# Substitutions in a nanobody against an HPt domain-containing protein

The target is an HPt domain-containing protein from a BD1-7 clade bacterium.

Target sequence: MTQPTVDDLALKELRAIMGEDFQLLVDTFVQDSQVRIESIKQAIEGLDAEALRVAAHSFKGSALNLSAGKLTELCRQLEQKGRDGTLEGAAQILMDIRTEYDAVRAHLRAE

Starting nanobody, numbered sequentially rather than by an antibody scheme: QVQLQESGGGLVQAGGSLRLSCAASGNVDYSLIMGWYRQAPGKEREFVAAILVVGSTRYADSVKGRFTISRDNAKNTVYLQMNSLKPEDTAVYYCASGFKHYWGQGTQVTVSS

Co-folded model of the target and the binder:
Amino acid sequence: MTQPTVDDLALKELRAIMGEDFQLLVDTFVQDSQVRIESIKQAIEGLDAEALRVAAHSFKGSALNLSAGKLTELCRQLEQKGRDGTLEGAAQILMDIRTEYDAVRAHLRAE
Amino acid sequence: QVQLQESGGGLVQAGGSLRLSCAASGNVDYSLIMGWYRQAPGKEREFVAAILVVGSTRYADSVKGRFTISRDNAKNTVYLQMNSLKPEDTAVYYCASGFKHYWGQGTQVTVSS
């Protein structure tokens, strides 16, 4: 069983509240996501568990705003690894994050 | 793990003003959207105002021109300035982050005639 990429009911409500500013919200999310994915990559390469925790925490927060449940859960898993002081398995989770982020971005850009 | 704490509610006469605050703590260091909702007895929780991290704001029609939302990103705090209050504004006011994924416990606003 798979989680949906984005909760469409929540997204419809978000579009209704934001009106014309919905595109601004999506653009902000995309810009933030690109930065945070790079920060996660650098933290893994540098074996820096605290930097991993911080970057993953921030990305989790951004994903929640868009009701992107799968992306949020993947970020939570990386945040927990950073909290535990380990990088084990973090590279695979980052690959999964890249895949899910692409799906989320495509979904948010579609009408 | 995410905590939102509202304050500033109370009893005020119609025409008066109140300023609500919502301090975020724990793991809510960043949110693209923060906002205020309210719930009157016997009614569903309704949208009041939202503010994006980039400063753009949105308001329910019933409060436009009377309420102002603002945020202080350095303090992780969101404010709701409520002017020209009416008895119809009586409700528990809730702060929200992560687009309705995190809620405060609420603060009561009562506007007497």
């Amino acid at each position: 069983m798979t989680q949906p990429t984005v909760d469409d009911l929540a997204l419809k409500e978000l579009r209704a509240i934001m009106g014309e500013d919905f595109q601004l919200l999506v653009d902000t999310f995309v810009q933030d996501s690109q930065v945070r994915i790079e920060s996660i990559k650098q933290a893994i390469e540098g074996l820096d568990a605290e930097a991993l925790r911080v970057a993953a925490h921030s990305f989790k927060g951004s994903a929640l705003n868009l009701s992107a449940g799968k992306l949020t859960e993947l970020c939570r898993q990386l945040e927990q690894k950073g909290r535990d002081g380990t990088l084990e398995g973090a590279a695979q989770i980052l690959m999964d994050i890249r895949t899910e982020y692409d799906a989320v971005r495509a979904h948010l850009r579609a009408e | 793990q995410v905590q939102l704490q509202e304050s500033g509610g109370g009893l005020v006469q119609a025409g008066g003003s109140l300023r609500l605050s919502c301090a975020a703590s724990g793991n809510v260091d960043y949110s693209l959207i923060m906002g205020w909702y309210r719930q009157a007895p016997g009614k569903e929780r309704e949208f009041v105002a939202a503010i994006l991290v980039v400063g753009s704001t949105r308001y329910a029609d019933s409060v436009k021109g009377r309420f102002t939302i603002s945020r202080d990103n350095a303090k992780n705090t969101v404010y709701l300035q409520m002017n020209s209050l009416k008895p119809e504004d009586t409700a528990v006011y809730y702060c929200a982050s992560g687009f309705k994924h995190y809620w405060g416990q609420g603060t009561q606003v009562t506007v007497s005639s």

Every structure here, and every gain or loss in binding, is a computational estimate rather than a measurement.

## Y30→M

The binder's Y30, in CDR1, hydrogen-bonds to and packs against the target's D32. The Y30→M mutant is predicted to bind more weakly than the parent sequence, meaning the best design so far.

M30 finds no stable partner, and the binder's L32 trades its packing on target F29, S62 and N65 for G61. Despite new contacts from its neighbors, losing the tyrosine seems to unsettle the loop.

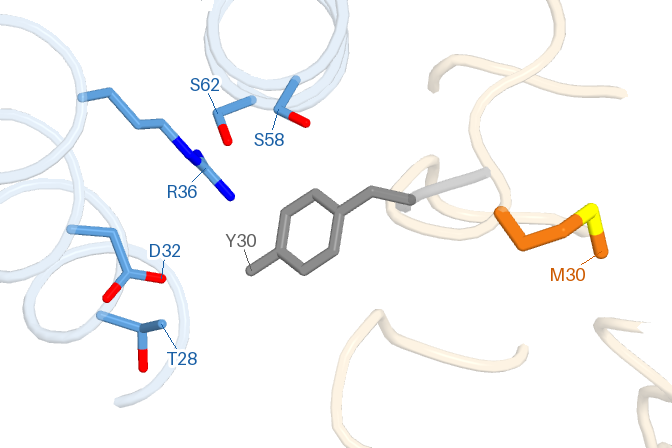
Y30→M near target D32 and R36, with the old side chain gray, the new one orange and target residues blue. The close-ups each come from a single predicted structure, whose polar contacts are dashed; only those that persist from model to model count as bonds in the text.

## S31→Y, R58→M, F99→N and Y102→F

The binder's S31 grazes target N65, and R58 in CDR2 hydrogen-bonds to the backbone of target I17 and M18. In CDR3, F99 lies against target A10, E13, L14, I17 and N65, and Y102 against L64. Calculations indicate that these substitutions strongly disfavor complex formation.

No reliable pose emerges. Putting a small polar asparagine on a largely hydrophobic patch is a plausible cause, though it is not tested alone.

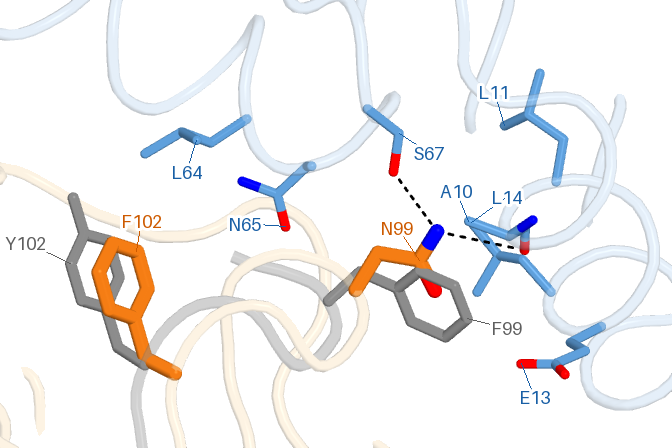
F99→N and Y102→F near target A10, E13, L14, L64 and N65.

## I33→S

The binder's I33, in CDR1, packs on target L14 and L25, and its backbone hydrogen-bonds to N65. Predicted binding of the serine mutant is far weaker than that of the parent sequence.

The complex cannot be modelled with confidence. Serine could still make the backbone bond, so the likely loss is the hydrophobic bulk that covers the leucines.

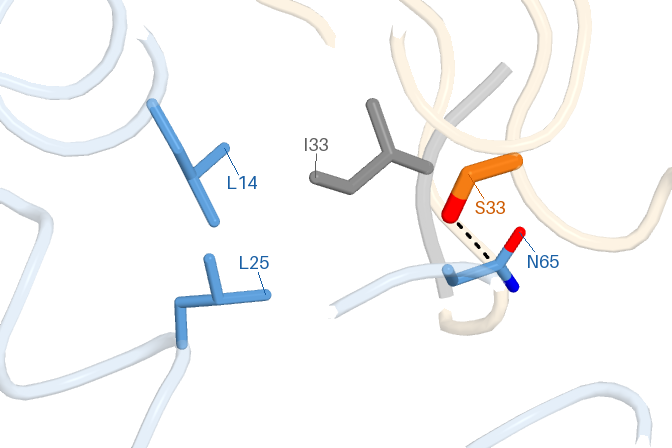
I33→S beside target L14, L25 and N65.

## S56→D and F99→Y

The binder's S56, in CDR2, hydrogen-bonds to target D21, while F99 covers the patch around target L14 and I17. Against the parent sequence, this pair is computed to be much weaker.

There is no dependable pose to inspect. Aspartate could repel the target's D21, and tyrosine could bury a hydroxyl without a partner, so either may be responsible.

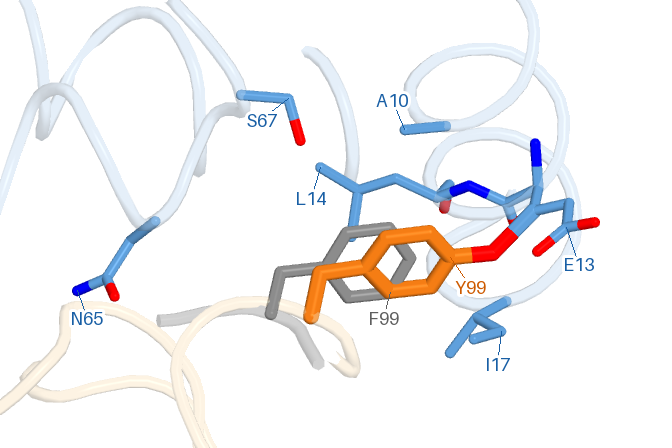
F99→Y among target A10, E13, L14, I17 and N65.

## L32→Q

The binder's L32 packs on target F29, S62 and N65, with a backbone hydrogen bond to N65. With glutamine here, predicted affinity decreases.

Q32 only brushes target G61 and N65, and the binder's L52 loses its packing on target L24. A polar amide probably suits the surface of F29 less well than leucine does.

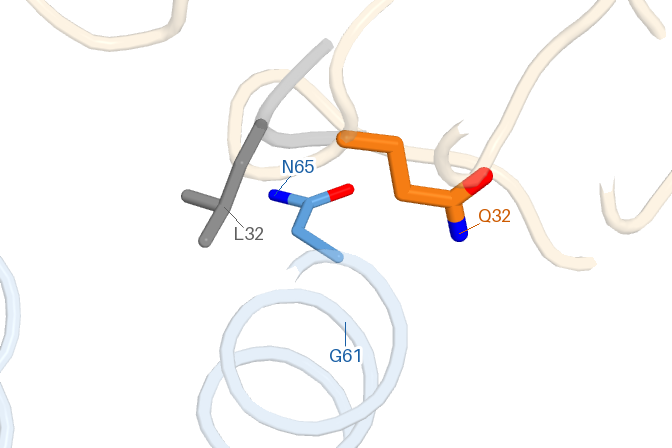
L32→Q near target G61 and N65, with the old binder laid onto the new pose.

## N27→R, Y30→N, L32→R and K100→P

In the binder's CDR1, N27 makes a backbone hydrogen bond with target H57, Y30 meets D32, and L32 rests on F29. K100, in CDR3, forms a salt bridge with target E13. The mutant is predicted to underperform the parent sequence badly.

It has no convincing pose. Charge replaces a hydrophobic contact and proline removes the salt bridge, but their costs cannot be separated from the others.

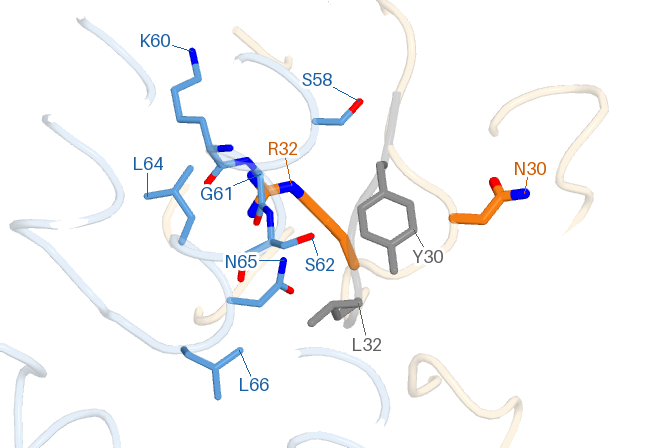
L32→R and Y30→N near target G61, S62 and N65, with the mutant laid onto the earlier pose.

## N27→E and V54→L

The binder's N27 sits at target H57, and V54 in CDR2 packs on target L24. The modelled association is far weaker with these substitutions than in the parent sequence.

No trustworthy pose results, and the earlier contacts do not explain so large a loss. Added charge and added bulk both remain suspects.

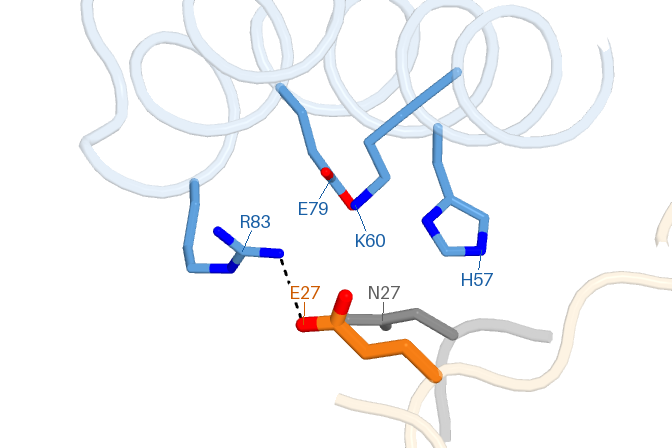
N27→E near target H57, K60, E79 and R83.

## S56→Y

Here only the binder's S56, the hydrogen-bond partner of target D21, changes. Calculations indicate that tyrosine disfavors complex formation.

Y56 packs on target L24 and no longer bonds to D21. The ring may simply be too large for this spot: a new contact need not be a net gain.

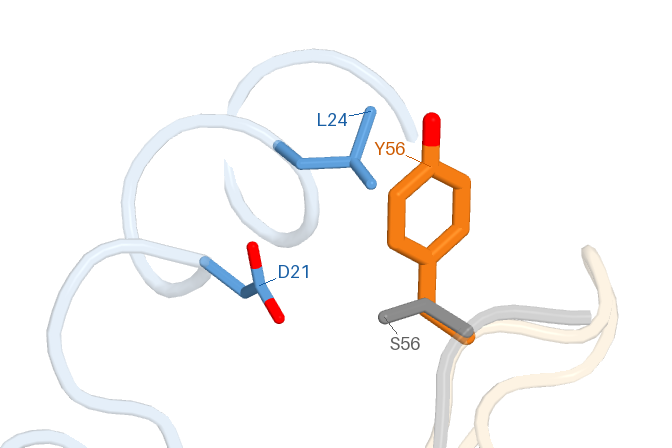
S56→Y beside target D21 and L24.

## N27→S, Y30→F, I33→K and G98→P

The binder's N27, Y30 and I33 contact target H57, D32 and the L14/L25 pair, respectively, while G98 in CDR3 grazes L64 and N65. This mutant's predicted binding falls far below that of the parent sequence.

The model yields no credible pose. Lysine on a hydrophobic patch is a likely liability, and proline could distort CDR3, but neither effect is isolated.

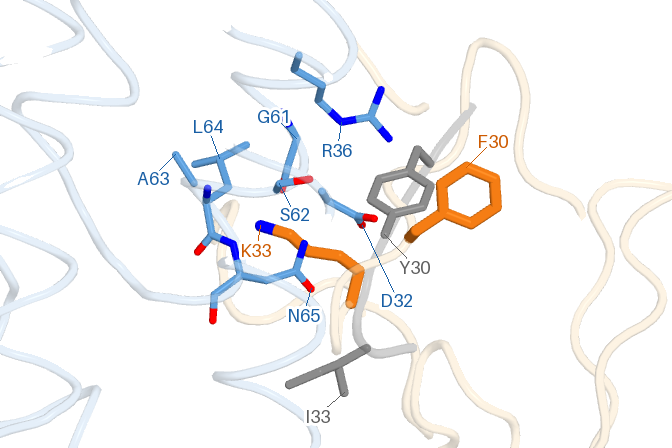
I33→K and Y30→F near target D32, R36 and N65, with the mutant laid onto the earlier pose.

## G98→H

Lacking a side chain, the binder's G98 makes only glancing contact with target L64 and N65. Compared with the parent sequence, G98→H is predicted to be stronger, and it is carried forward.

H98 packs on target G61, L64 and N65, although the binder's L32 loses touch with S62. The flat, polar ring appears to fill empty space against the target helix, where G61 leaves room to approach.

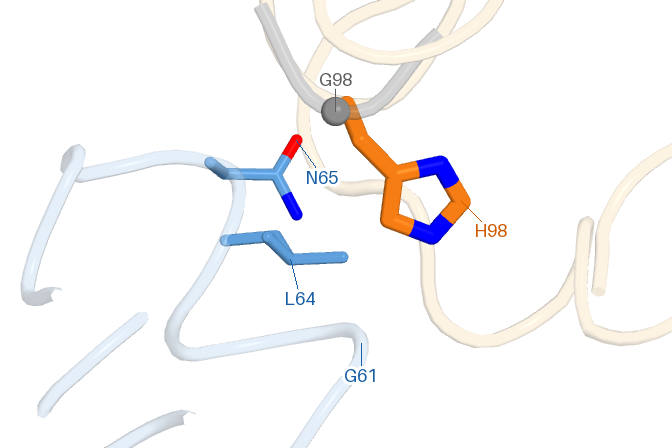
G98→H beside target G61, L64 and N65.

## S56→A and T57→A

The binder's S56 hydrogen-bonds to target D21, which T57 only skims. With alanine at both positions, computed affinity increases, and this mutant becomes the parent sequence.

Both alanines touch the target lightly, but the binder's R58 gains a salt bridge with D21 and I33 gains packing on M18. Trimming these side chains may let the neighboring residues settle into better positions.

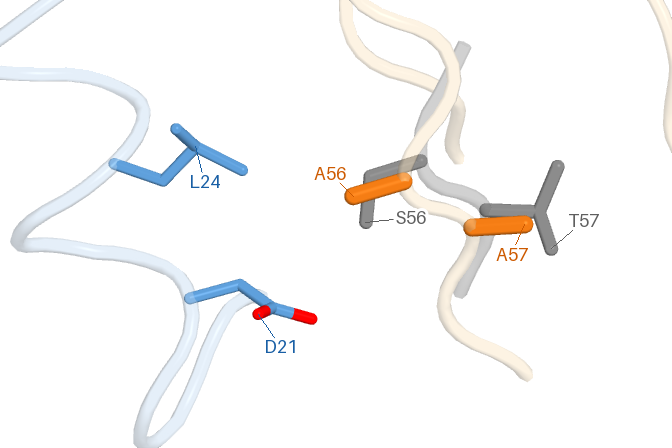
S56→A and T57→A near target D21 and L24.

## H98→I

The binder's H98 lies against target G61, L64 and N65. The isoleucine mutant is expected to perform far worse than the parent sequence.

No confident placement is found. Filling the space is apparently not enough: a branched, nonpolar side chain may fit this partly polar surface poorly where a flat ring lies comfortably.

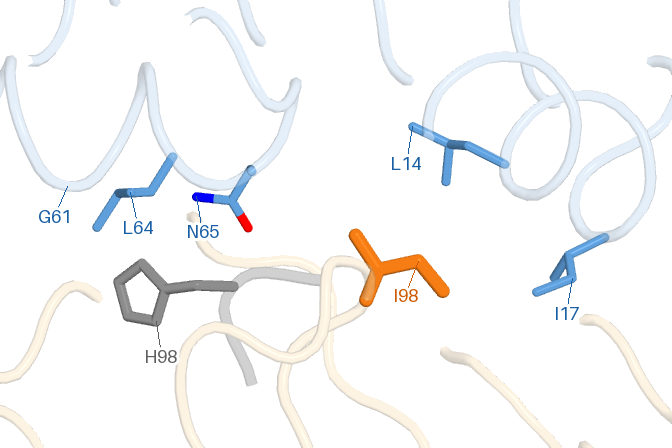
H98→I near target G61, L64 and N65, with the mutant laid onto the earlier pose.

## Y30→P

In the current parent sequence, the binder's Y30 hydrogen-bonds to and packs on both target D32 and R36. With proline, the predicted interaction is much weaker.

P30 has no lasting contact, and the binder's L32 loses its hold on target F29 and N65, although I33 picks up L25. Proline's constrained backbone probably reshapes CDR1.

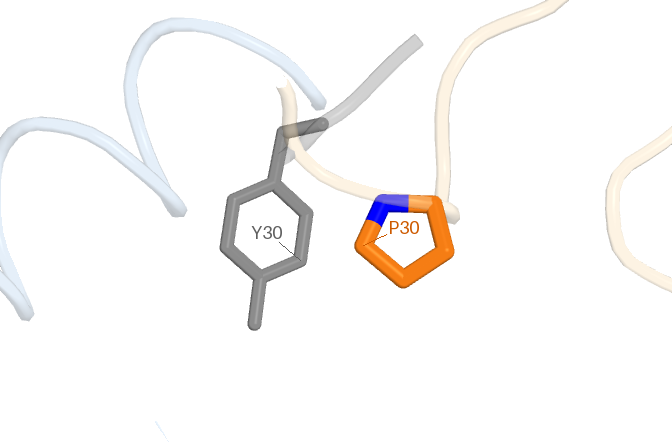
Y30→P, with the old binder laid onto the new pose and no target residue near enough to draw.

## Y30→W and A50→P

The binder's Y30 engages target D32 and R36, while A50 in CDR2 just reaches I17. Calculations indicate that these substitutions disfavor the complex.

W30 keeps the packing on target D32 but loses the hydrogen bonds and the R36 contact. P50 packs on target I17 and M18. The lost polar contacts may outweigh that gain, or proline may carry its own cost.

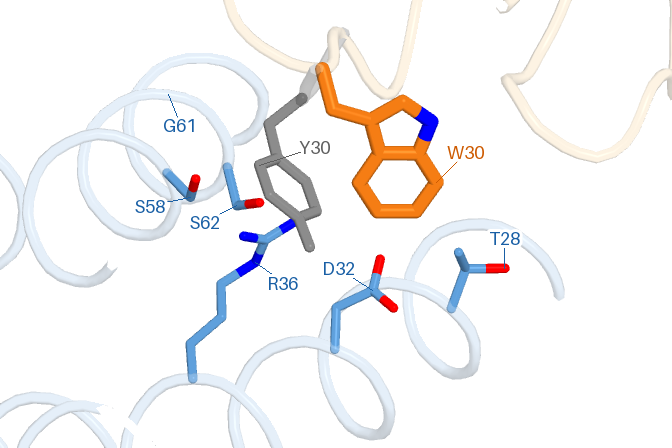
Y30→W near target T28, D32 and R36.

## Y30→I and A57→F

The binder's Y30 again starts against target D32 and R36, and A57 lies at the fringe of D21. Binding of this mutant is predicted to be far weaker than that of the parent sequence.

Neither new residue makes a persistent contact. The binder's L32 shifts toward target G61, losing F29 and its backbone bond to N65, and I33 leaves M18. As with methionine and proline at position 30, CDR1 seems displaced, though F57 may contribute.

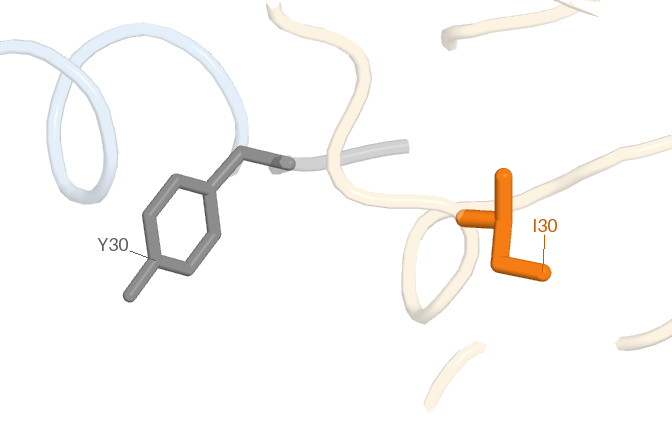
Y30→I, with the old binder laid onto the new pose and no target residue within drawing range.

## A57→T and H98→G

Both substitutions restore starting residues, where the binder's A57 skims target D21 and H98 packs on G61, L64 and N65. Relative to the parent sequence, the pair is computed to be weaker.

T57 touches as lightly as alanine, whereas G98 gives up the ring's packing. Position 98 is the likelier cause, consistent with the result for G98→H alone.

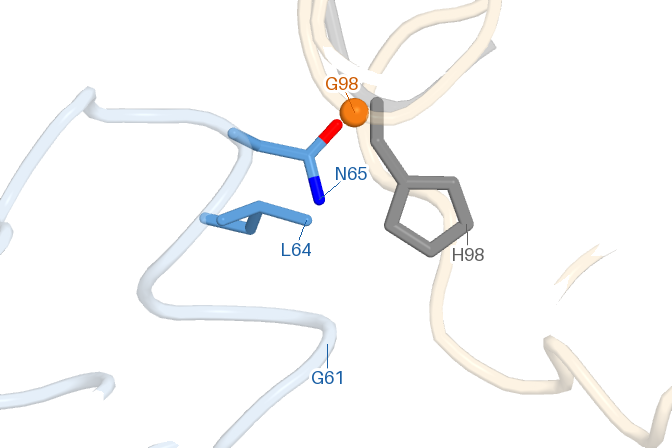
H98→G beside target G61, L64 and N65.

## V28→A, Y30→T, S31→A and R58→Q

The binder's V28 has no regular partner, Y30 holds target D32 and R36, and S31 grazes N65. R58 bonds to the backbone of target I17 and M18 and forms a salt bridge with D21. Predicted affinity rises, and this mutant becomes the parent sequence.

T30 packs on target S58 and G61 and makes a backbone hydrogen bond to N65. Q58 hydrogen-bonds to target D21 and the M18 backbone. The binder's A56 now packs on D21 and F99 loses N65, while the new alanines contribute little contact.

Small, polar threonine may give CDR1 another way to seat itself, and glutamine keeps polar contacts without a charge. No single substitution can be credited, but neither the tyrosine nor that salt bridge is indispensable here.

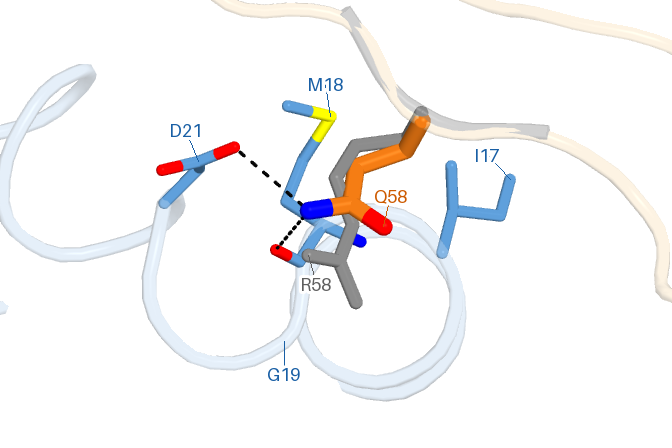
R58→Q near target I17, M18 and D21.

## T30→F, I33→L, F99→L and H101→Y

The binder's T30 packs on target S58 and G61, I33 on M18 and N65, F99 on A10, E13, L14 and I17, and H101 in CDR3 on L64. In the model, this mutant greatly underperforms the parent sequence.

F30 and L33 keep their backbone bonds to target N65, but F30 loses its packing and L33 packs only on M18. L99 no longer reaches target E13 or I17, and A56 leaves D21, while Y101 retains L64. The loss probably reflects poorer fit in several places.

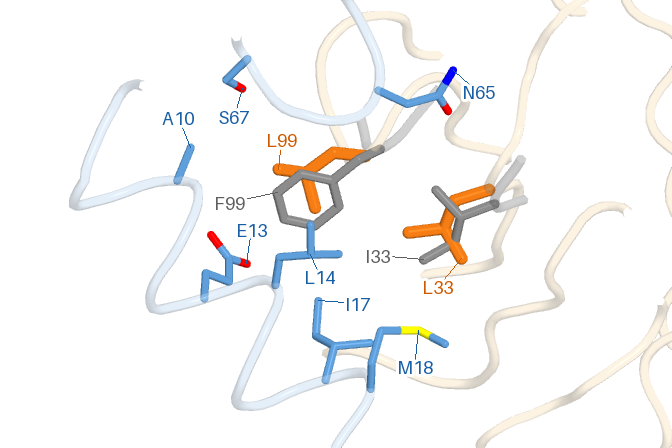
F99→L and I33→L among target A10, E13, L14, I17, M18 and N65.

## What this target wants from a binder

The best design carries V28→A, Y30→T, S31→A, S56→A, T57→A, R58→Q and G98→H. It is predicted to bind far better than the starting nanobody, with a confidently modelled interface.

Final sequence: QVQLQESGGGLVQAGGSLRLSCAASGNADTALIMGWYRQAPGKEREFVAAILVVGAAQYADSVKGRFTISRDNAKNTVYLQMNSLKPEDTAVYYCASHFKHYWGQGTQVTVSS

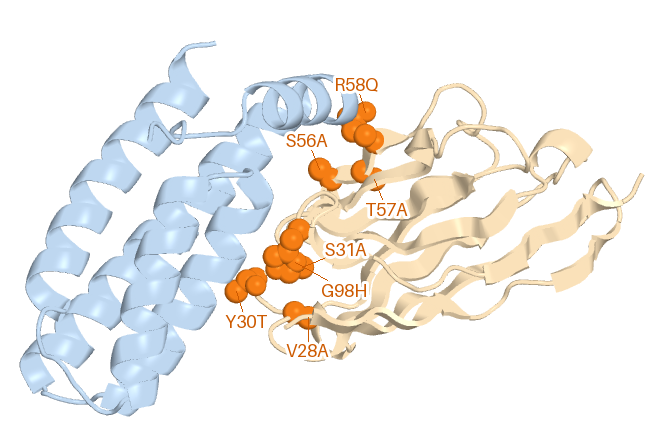
The whole final complex, with the target pale blue, the binder pale orange and side chains that differ from the start as orange spheres.

The predictions favor a CDR1 whose backbone hydrogen-bonds to target N65 from positions 30, 32 and 33. Hydrophobic L32 and I33 cover target F29 and M18, and polar replacements fare poorly at both. Position 30 does best as threonine, in the company of its accompanying substitutions, while N27 meets target H57.

The binder's F47, L52, V54 and F99 cover the target's hydrophobic stretch from A10 to L25. Every mutant that replaces F99 fares badly, though none changes it alone. Near target D21, the predictions favor small residues at binder positions 56 and 57 and a hydrogen-bond donor at 58. In CDR3, they favor histidine at 98 against target G61, L64 and N65, and the best design keeps K100 paired with E13 and both H101 and Y102 on L64.

The computed results argue against methionine or proline at binder position 30, tyrosine at 56 and isoleucine at 98. More broadly, they discourage any substitution that pulls CDR1 away from target F29 and N65.